Designing a minibinder for a cyanobacterial RNA 2',3'-cyclic phosphodiesterase

The target was RNA 2',3'-cyclic phosphodiesterase from Cyanophyceae.

Target sequence: MRLFVGIFPSASMQKQLYQKADDWCGKLKTKVRLIPPPLLHLTLKFIGNVEKRRMEEVKRAFLAGVGRFSSISFQTQQIMLFPSPSQPRLVAVAIQDNPQLDSAFQFFDSAFTDFGVKSDKRPFRPHITVARSRYWQRETIQPSFFSLIEPITSISLVQSQLTPHGSVYTILESIPVDI

Starting binder sequence: EEDPDYYYYQIPVEDFKPPEEYDVFYDDEPFSEIYYYTVDNPDGGTTTYFYEVDPYDDDIYNVYVYEYDQ

Co-folded model of the target and the binder:
Amino acid sequence: MRLFVGIFPSASMQKQLYQKADDWCGKLKTKVRLIPPPLLHLTLKFIGNVEKRRMEEVKRAFLAGVGRFSSISFQTQQIMLFPSPSQPRLVAVAIQDNPQLDSAFQFFDSAFTDFGVKSDKRPFRPHITVARSRYWQRETIQPSFFSLIEPITSISLVQSQLTPHGSVYTILESIPVDI
Amino acid sequence: EEDPDYYYYQIPVEDFKPPEEYDVFYDDEPFSEIYYYTVDNPDGGTTTYFYEVDPYDDDIYNVYVYEYDQ
């Protein structure tokens, strides 16, 4: 199974993010593909392939997070070319840094080392991917600042099935984030 | 209806020889271009191969294989 740990915004916030992406991306020279609202999420950890026989162990490692997380919110900062305007790979909504979200990242970053999943050496840059493109033109568009705020209610262990028409996500386990 | 058989293996990036007819799927987990192609199975149905560079090792493709019955 191809797995990741992620946070899905509410359907209402997913709609608002999609509308912001549609409006902002309409100003691009580059042709982009918008991510459908149900697929919009923030990734905490990409796990990768896990053999079926080890799924119970991986689920236990994920569930070790029960009771560890409270008072985490999505707060948007800006929509931008990501990772940077000079080397764009996608369009993202950057999520404002906060200690609670960073703590969740750090917990899951090391939670799966017994399964051969390495810690990510890159700094955590919380974001929600909202559009992708195969080919990038030179863009001069500036980031657009906007503020949507929503509490996070759960963190999920997700199976990603690849298809030619996009990824199909199945939530395998969820843990609450206390208010 | 759609419950494919699933296989996984790794190959060195240097060993990947894309077929003449392939497409590129973009996944944001990890920020990867994923090459894929579909073949018809002799017994009916299809098999789709996805090739993704490992997020922790640039010299390795992760290969995800989905085999669908007729």

All structures and binding effects described here were predicted by computer, not measured in a laboratory.

1. The first variant changed the binder from D to Y at position 23, F to G at 31 and E to R at 67. It was predicted to weaken binding greatly relative to the starting design, our initial reference. In the reference, D23 formed a salt bridge with target R134, F31 rested against target L90, and E67 had no lasting contact. The variant could not be placed reliably on the target, so we could not trace the damage to any one replacement.

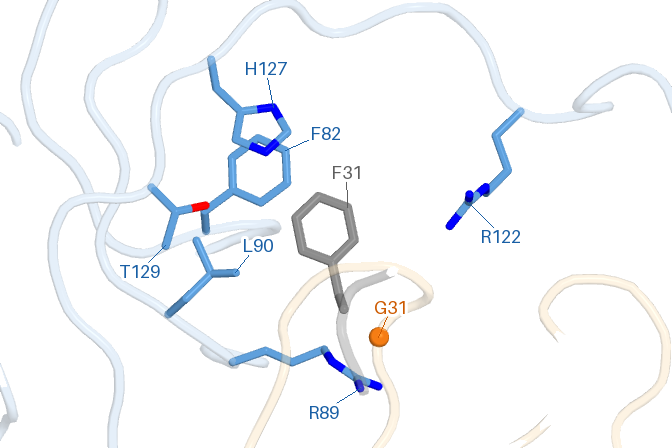
F to G at position 31, overlaid on the reference pose near target F82, L90 and R122, with the old side chain gray, the new one orange and target residues blue. These views use one predicted model apiece and draw its polar contacts as dashes; some don't hold up in repeat predictions, and the text doesn't count them.

2. Next came E to D at position 52, in the binder's fourth strand, which was predicted to weaken binding. The shorter acid kept the salt bridge to target R2, but binder Y66 and Y68 both lost touch with target Q161. Perhaps reaching R2 with a shorter side chain pulled the binder slightly out of place. The starting design remained the reference.

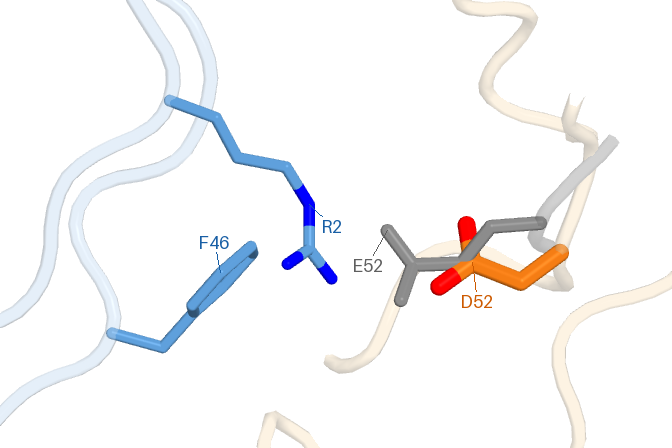
E to D at position 52, with target R2 and F46.

3. Replacing F with L at position 31, in the third strand, left predicted binding about the same. Leucine maintained the contact with target L90 and also reached F82, so an aliphatic side chain apparently served this hydrophobic patch as well as a ring. The replacement was not kept.

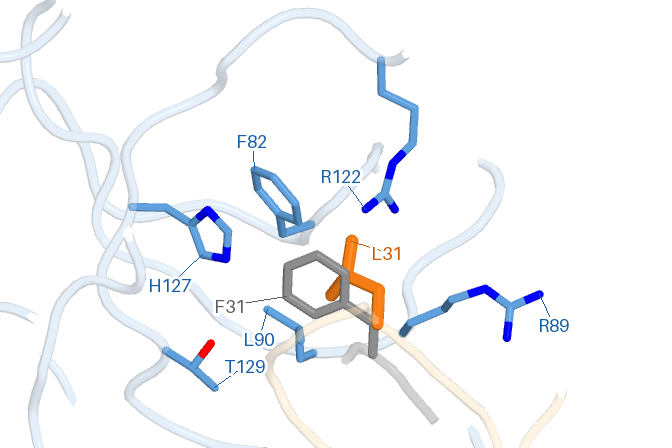
F to L at position 31, near target F82, L90 and R122.

4. The combination of E to R at position 29, Y to H at 64 and Y to Q at 66 was predicted to weaken binding severely. Binder E29 had hydrogen-bonded to target T43 and, through its backbone, to R2, while Y64 and Y66 had covered target L162. Reversing a charge near an arginine and shrinking that hydrophobic cover were both plausible causes, but with no trustworthy pose the explanation stayed open. The variant was dropped.

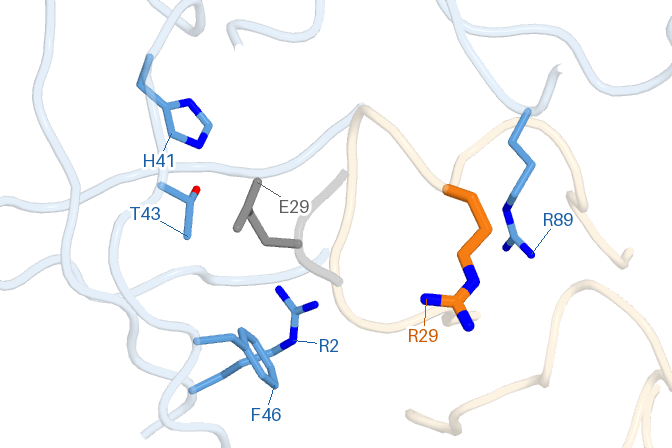
E to R at position 29, overlaid on the reference pose beside target R2, T43 and F46.

5. With D to E at position 3, predicted binding was essentially unchanged. Neither acid in this binder loop made a persistent contact with the target, and the reference stood.

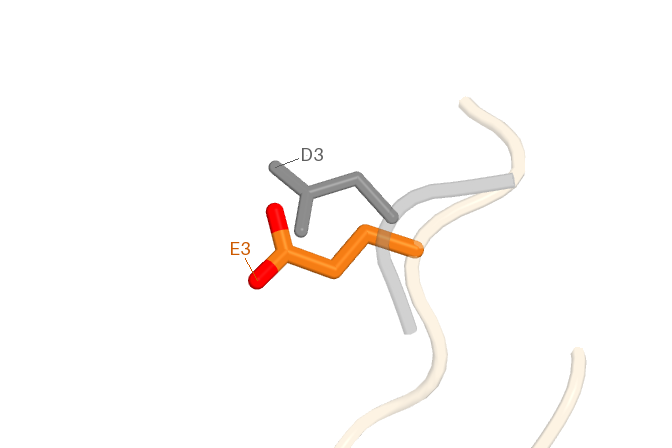
D to E at position 3, with no target residue near enough to show.

6. This variant combined F to V at position 31, F to Y at 50, Y to Q at 56 and Y to W at 68, and was predicted to weaken binding sharply. V31 still touched target L90, and Y50 still lay against target L162 and T163. Q56, however, gave up the tyrosine's hydrogen bonds to target K45 and the F46 backbone, bonding to the K118 backbone instead. W68 only grazed target Q161, to which the tyrosine had hydrogen-bonded. Those lost bonds were reasonable suspects, though neither replacement was tested alone. Nothing was carried forward.

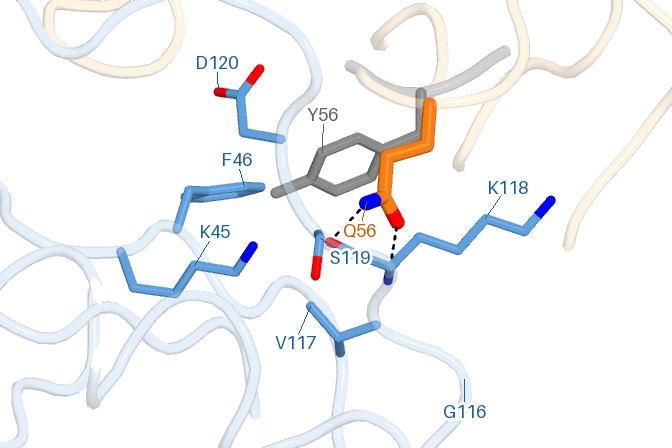
Y to Q at position 56, near target K45, F46 and K118.

7. A large weakening of binding was predicted for V to I at position 24, E to D at 29 and Y to D at 56. I24 stayed against target R134, but D29 lost the hydrogen bonds to target R2 and T43, and D56 lost those to K45 and F46. The binder shifted, with its D28 taking over the R2 salt bridge from D27. The shorter side chains at 29 and 56 may have been unable to hold the original arrangement, and the variant was set aside.

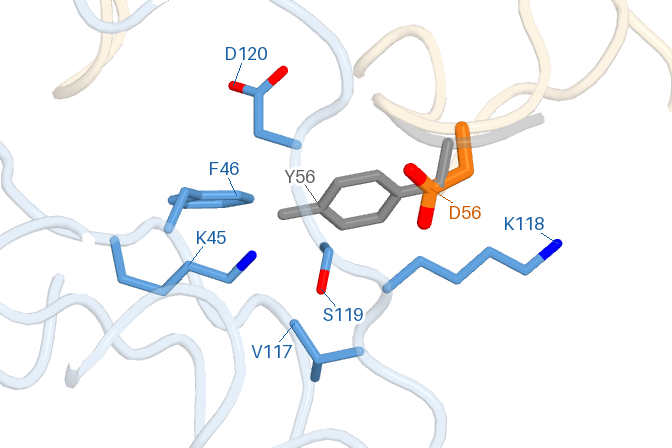
Y to D at position 56, near target K45, F46 and K118.

8. Together, Y to F at position 8, V to S at 24 and P to S at 30 were predicted to strengthen binding. F8 lay against target N49 as the tyrosine had. S24 let go of target R134, and S30 only brushed F46, where the proline had rested. The gains appeared at binder D28, which now touched target L90, hydrogen-bonded to T129 and formed a salt bridge with R132. Removing the rigid proline may have let that loop settle, although the credit could not be divided. This variant became the reference.

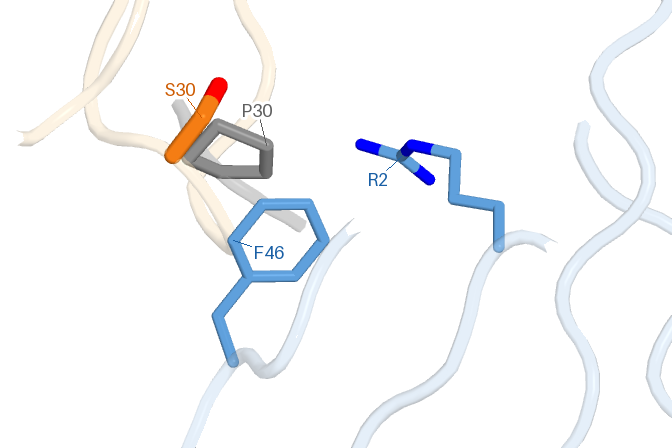
P to S at position 30, with target R2 and F46.

9. Changing D to G at position 23, in the second strand, made no appreciable difference to predicted binding. The salt bridge with target R134 disappeared, suggesting that it had contributed little, as is common for ion pairs exposed to water. We stayed with the reference.

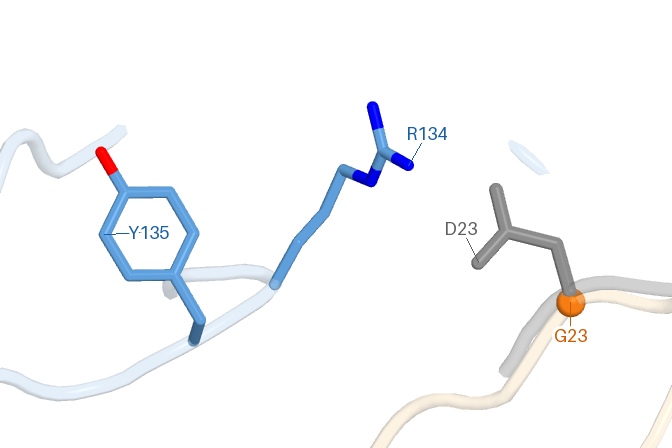
D to G at position 23, near target R134 and Y135.

10. The replacements F to Y at position 8, F to Y at 50 and Y to N at 66 were predicted to weaken binding substantially. Both new tyrosines preserved their predecessors' contacts. N66 still hydrogen-bonded to the backbone of target L162 but no longer lay against Q161 and L162. Binder P4 also came away from target Q161, and Y6 from M1 and N49. The missing ring at 66 was a likely contributor, though it was not isolated, and the variant was discarded.

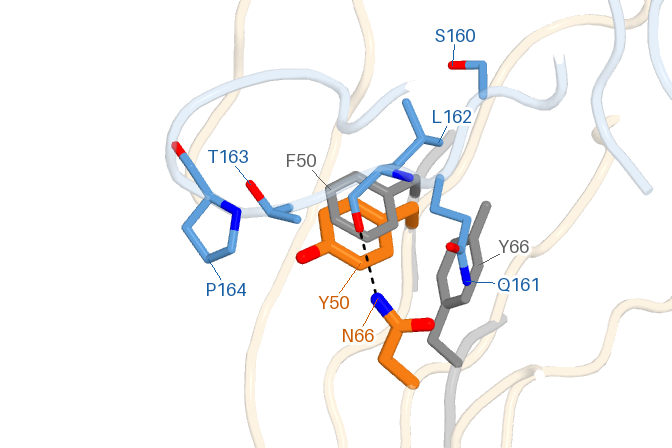
F to Y at position 50 and Y to N at 66, beside target Q161, L162 and T163.

11. On its own, F to K at position 8 was predicted to weaken binding greatly. The ring in the binder's first strand had rested on target N49, whereas lysine found no stable partner. Binder P4 and Y6 again lost their contacts, and new ones from D3 to target M1 and D5 to Q159 evidently did not compensate. A flexible, charged side chain seemed a poor support for this end of the binder, so F8 stayed.

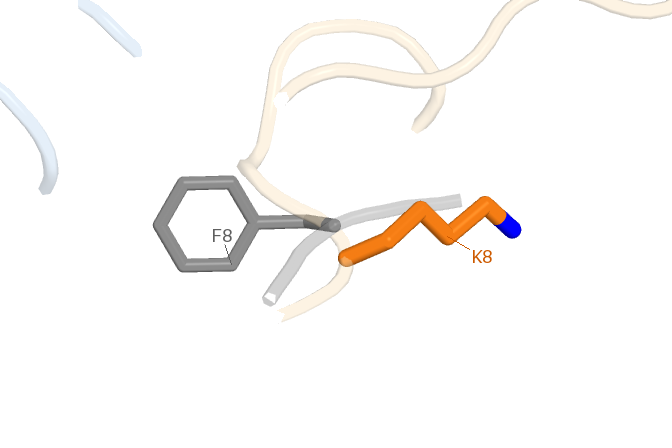
F to K at position 8, with the old binder overlaid on the new pose and no target residue close enough to show.

12. Here F to L at position 31 returned, and it was predicted to strengthen binding. In the current reference, F31 sat against target F82, R122 and H127. Leucine kept only R122 of these, but added a hydrogen bond to it from the binder backbone. Binder E29 reached target Y169, while D28 lost its salt bridge with R132. A replacement that had been neutral now helped, perhaps because the neighboring loop had changed. The variant became the reference.

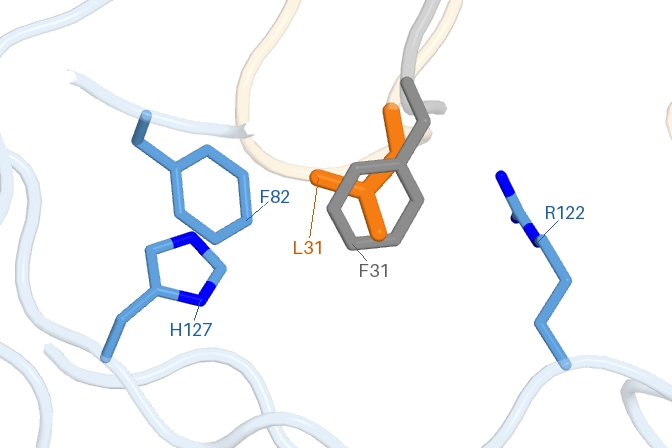
F to L at position 31, with target F82, R122 and H127.

13. Repeating D to E at position 3 had no real effect on predicted binding. The residue again made no lasting contact with the target, and aspartate was retained.

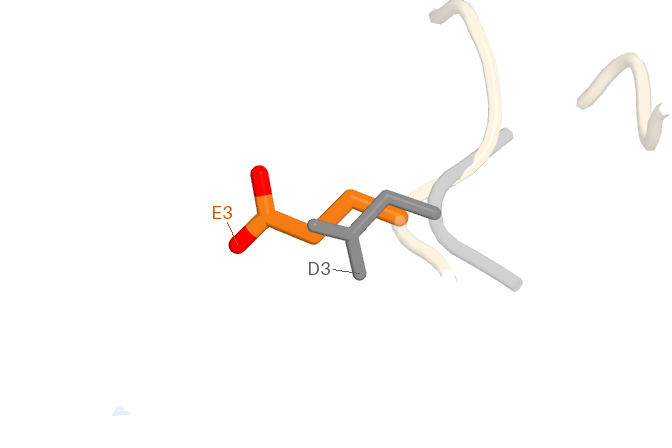
D to E at position 3, with no target residue within drawing range.

14. Stronger binding was predicted for V to A at position 13, D to G at 23, S to V at 32 and D to P at 69. Positions 13 and 69 had no steady contact before or after, G23 gave up the salt bridge with target R134, and V32 merely skimmed target R122. Elsewhere, binder E52 and P55 closed onto target F46, and Y56 moved its hydrogen bond from the backbone of target K118 to that of F46. The benefit therefore looked indirect, and the contacts did not reveal which replacement caused it. All four were carried into the new reference.

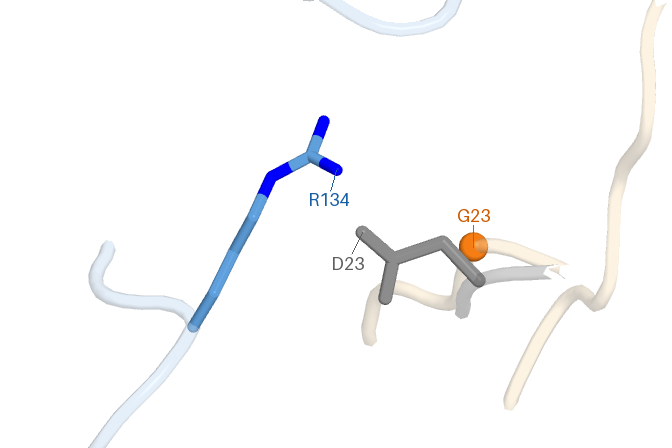
D to G at position 23, beside target R134.

15. A variant with Y to F at position 26, L to I at 31, Y to Q at 56 and Y to F at 64 was predicted to weaken binding markedly. The phenylalanines preserved the old contacts, at 26 with target R89 and L90 and at 64 with target R2 and L162. I31 touched target F82 but lost the backbone hydrogen bond to R122. Q56 left target F46, V117 and D120 for K118, and binder D28 lost its hydrogen bond to target H127. The changes at 31 and 56 seemed the likelier causes, and the reference was kept.

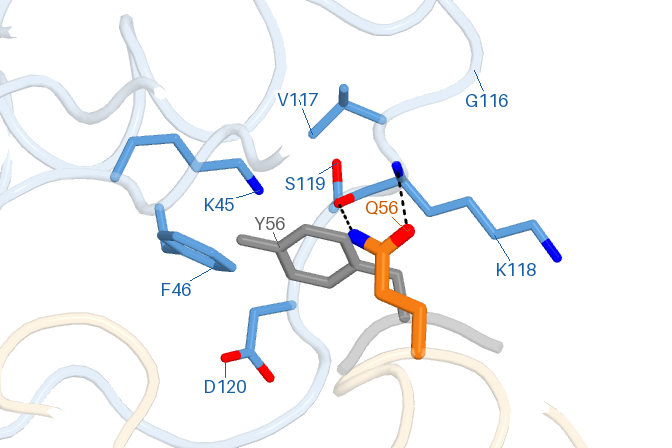
Y to Q at position 56, among target F46, V117, K118 and D120.

16. Replacing F with L at position 8, Y with V at 26, Y with Q at 56 and Y with S at 66 was predicted to weaken binding heavily. L8 still touched target N49, but V26 no longer reached target L90, and Q56 again traded target F46 for K118. S66 retained the hydrogen bond to the target L162 backbone without the ring's broad contact. Losing so much aromatic surface at once probably mattered, though no single replacement could be blamed. The variant was not adopted.

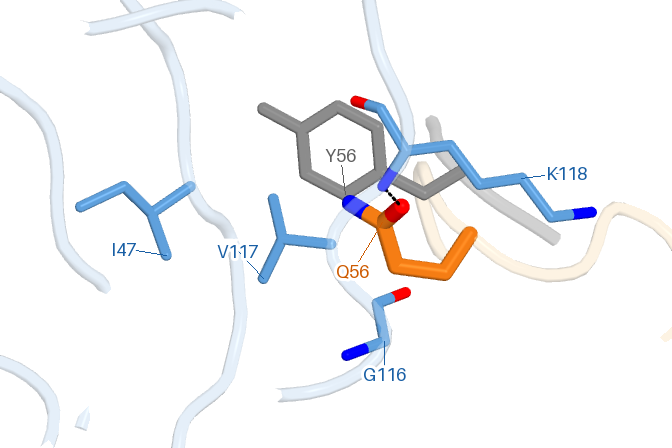
Y to Q at position 56, with the old binder overlaid on the new pose, near target G116, V117 and K118.

The best design overall was variant 14, which accumulated the replacements of variants 8, 12 and 14 and was predicted to bind far more strongly than the starting design.

Final binder sequence: EEDPDYYFYQIPAEDFKPPEEYGSFYDDESLVEIYYYTVDNPDGGTTTYFYEVDPYDDDIYNVYVYEYPQ

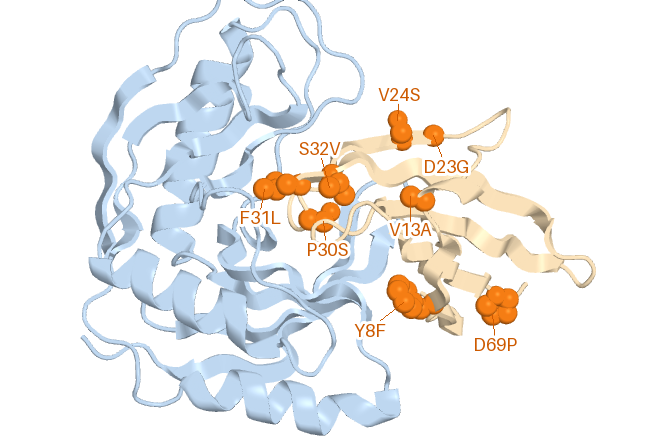
The final complex, with the target pale blue, the binder pale orange and side chains that differ from the start as orange spheres.

So what did this target want? The predictions favored hydrophobic cover over target L162 and its neighbors, supplied by binder I34, Y36, F50, Y64 and Y66, with Y68 hydrogen-bonding to Q161. They favored acids at binder positions 27 and 52 facing target R2, with glutamate's extra reach at 52. Binder D28 and E29 supplied hydrogen bonds, the first to target H127 and T129 and the second to H41 and Y169. Next to them, S30 and L31 bonded through their backbones to target R122. Aromatic rings were favored at binder position 8 against target N49, at 26 against R89 and L90, and at 56 against F46.

The clearest things to avoid were lysine at binder position 8 and aspartate at 52, each tested alone. Every variant that replaced binder E29, Y56 or Y66 was also predicted to bind far more weakly, although always with other replacements present. By contrast, the predictions were indifferent to which acid occupied position 3, and the salt bridge from position 23 to target R134 appeared dispensable.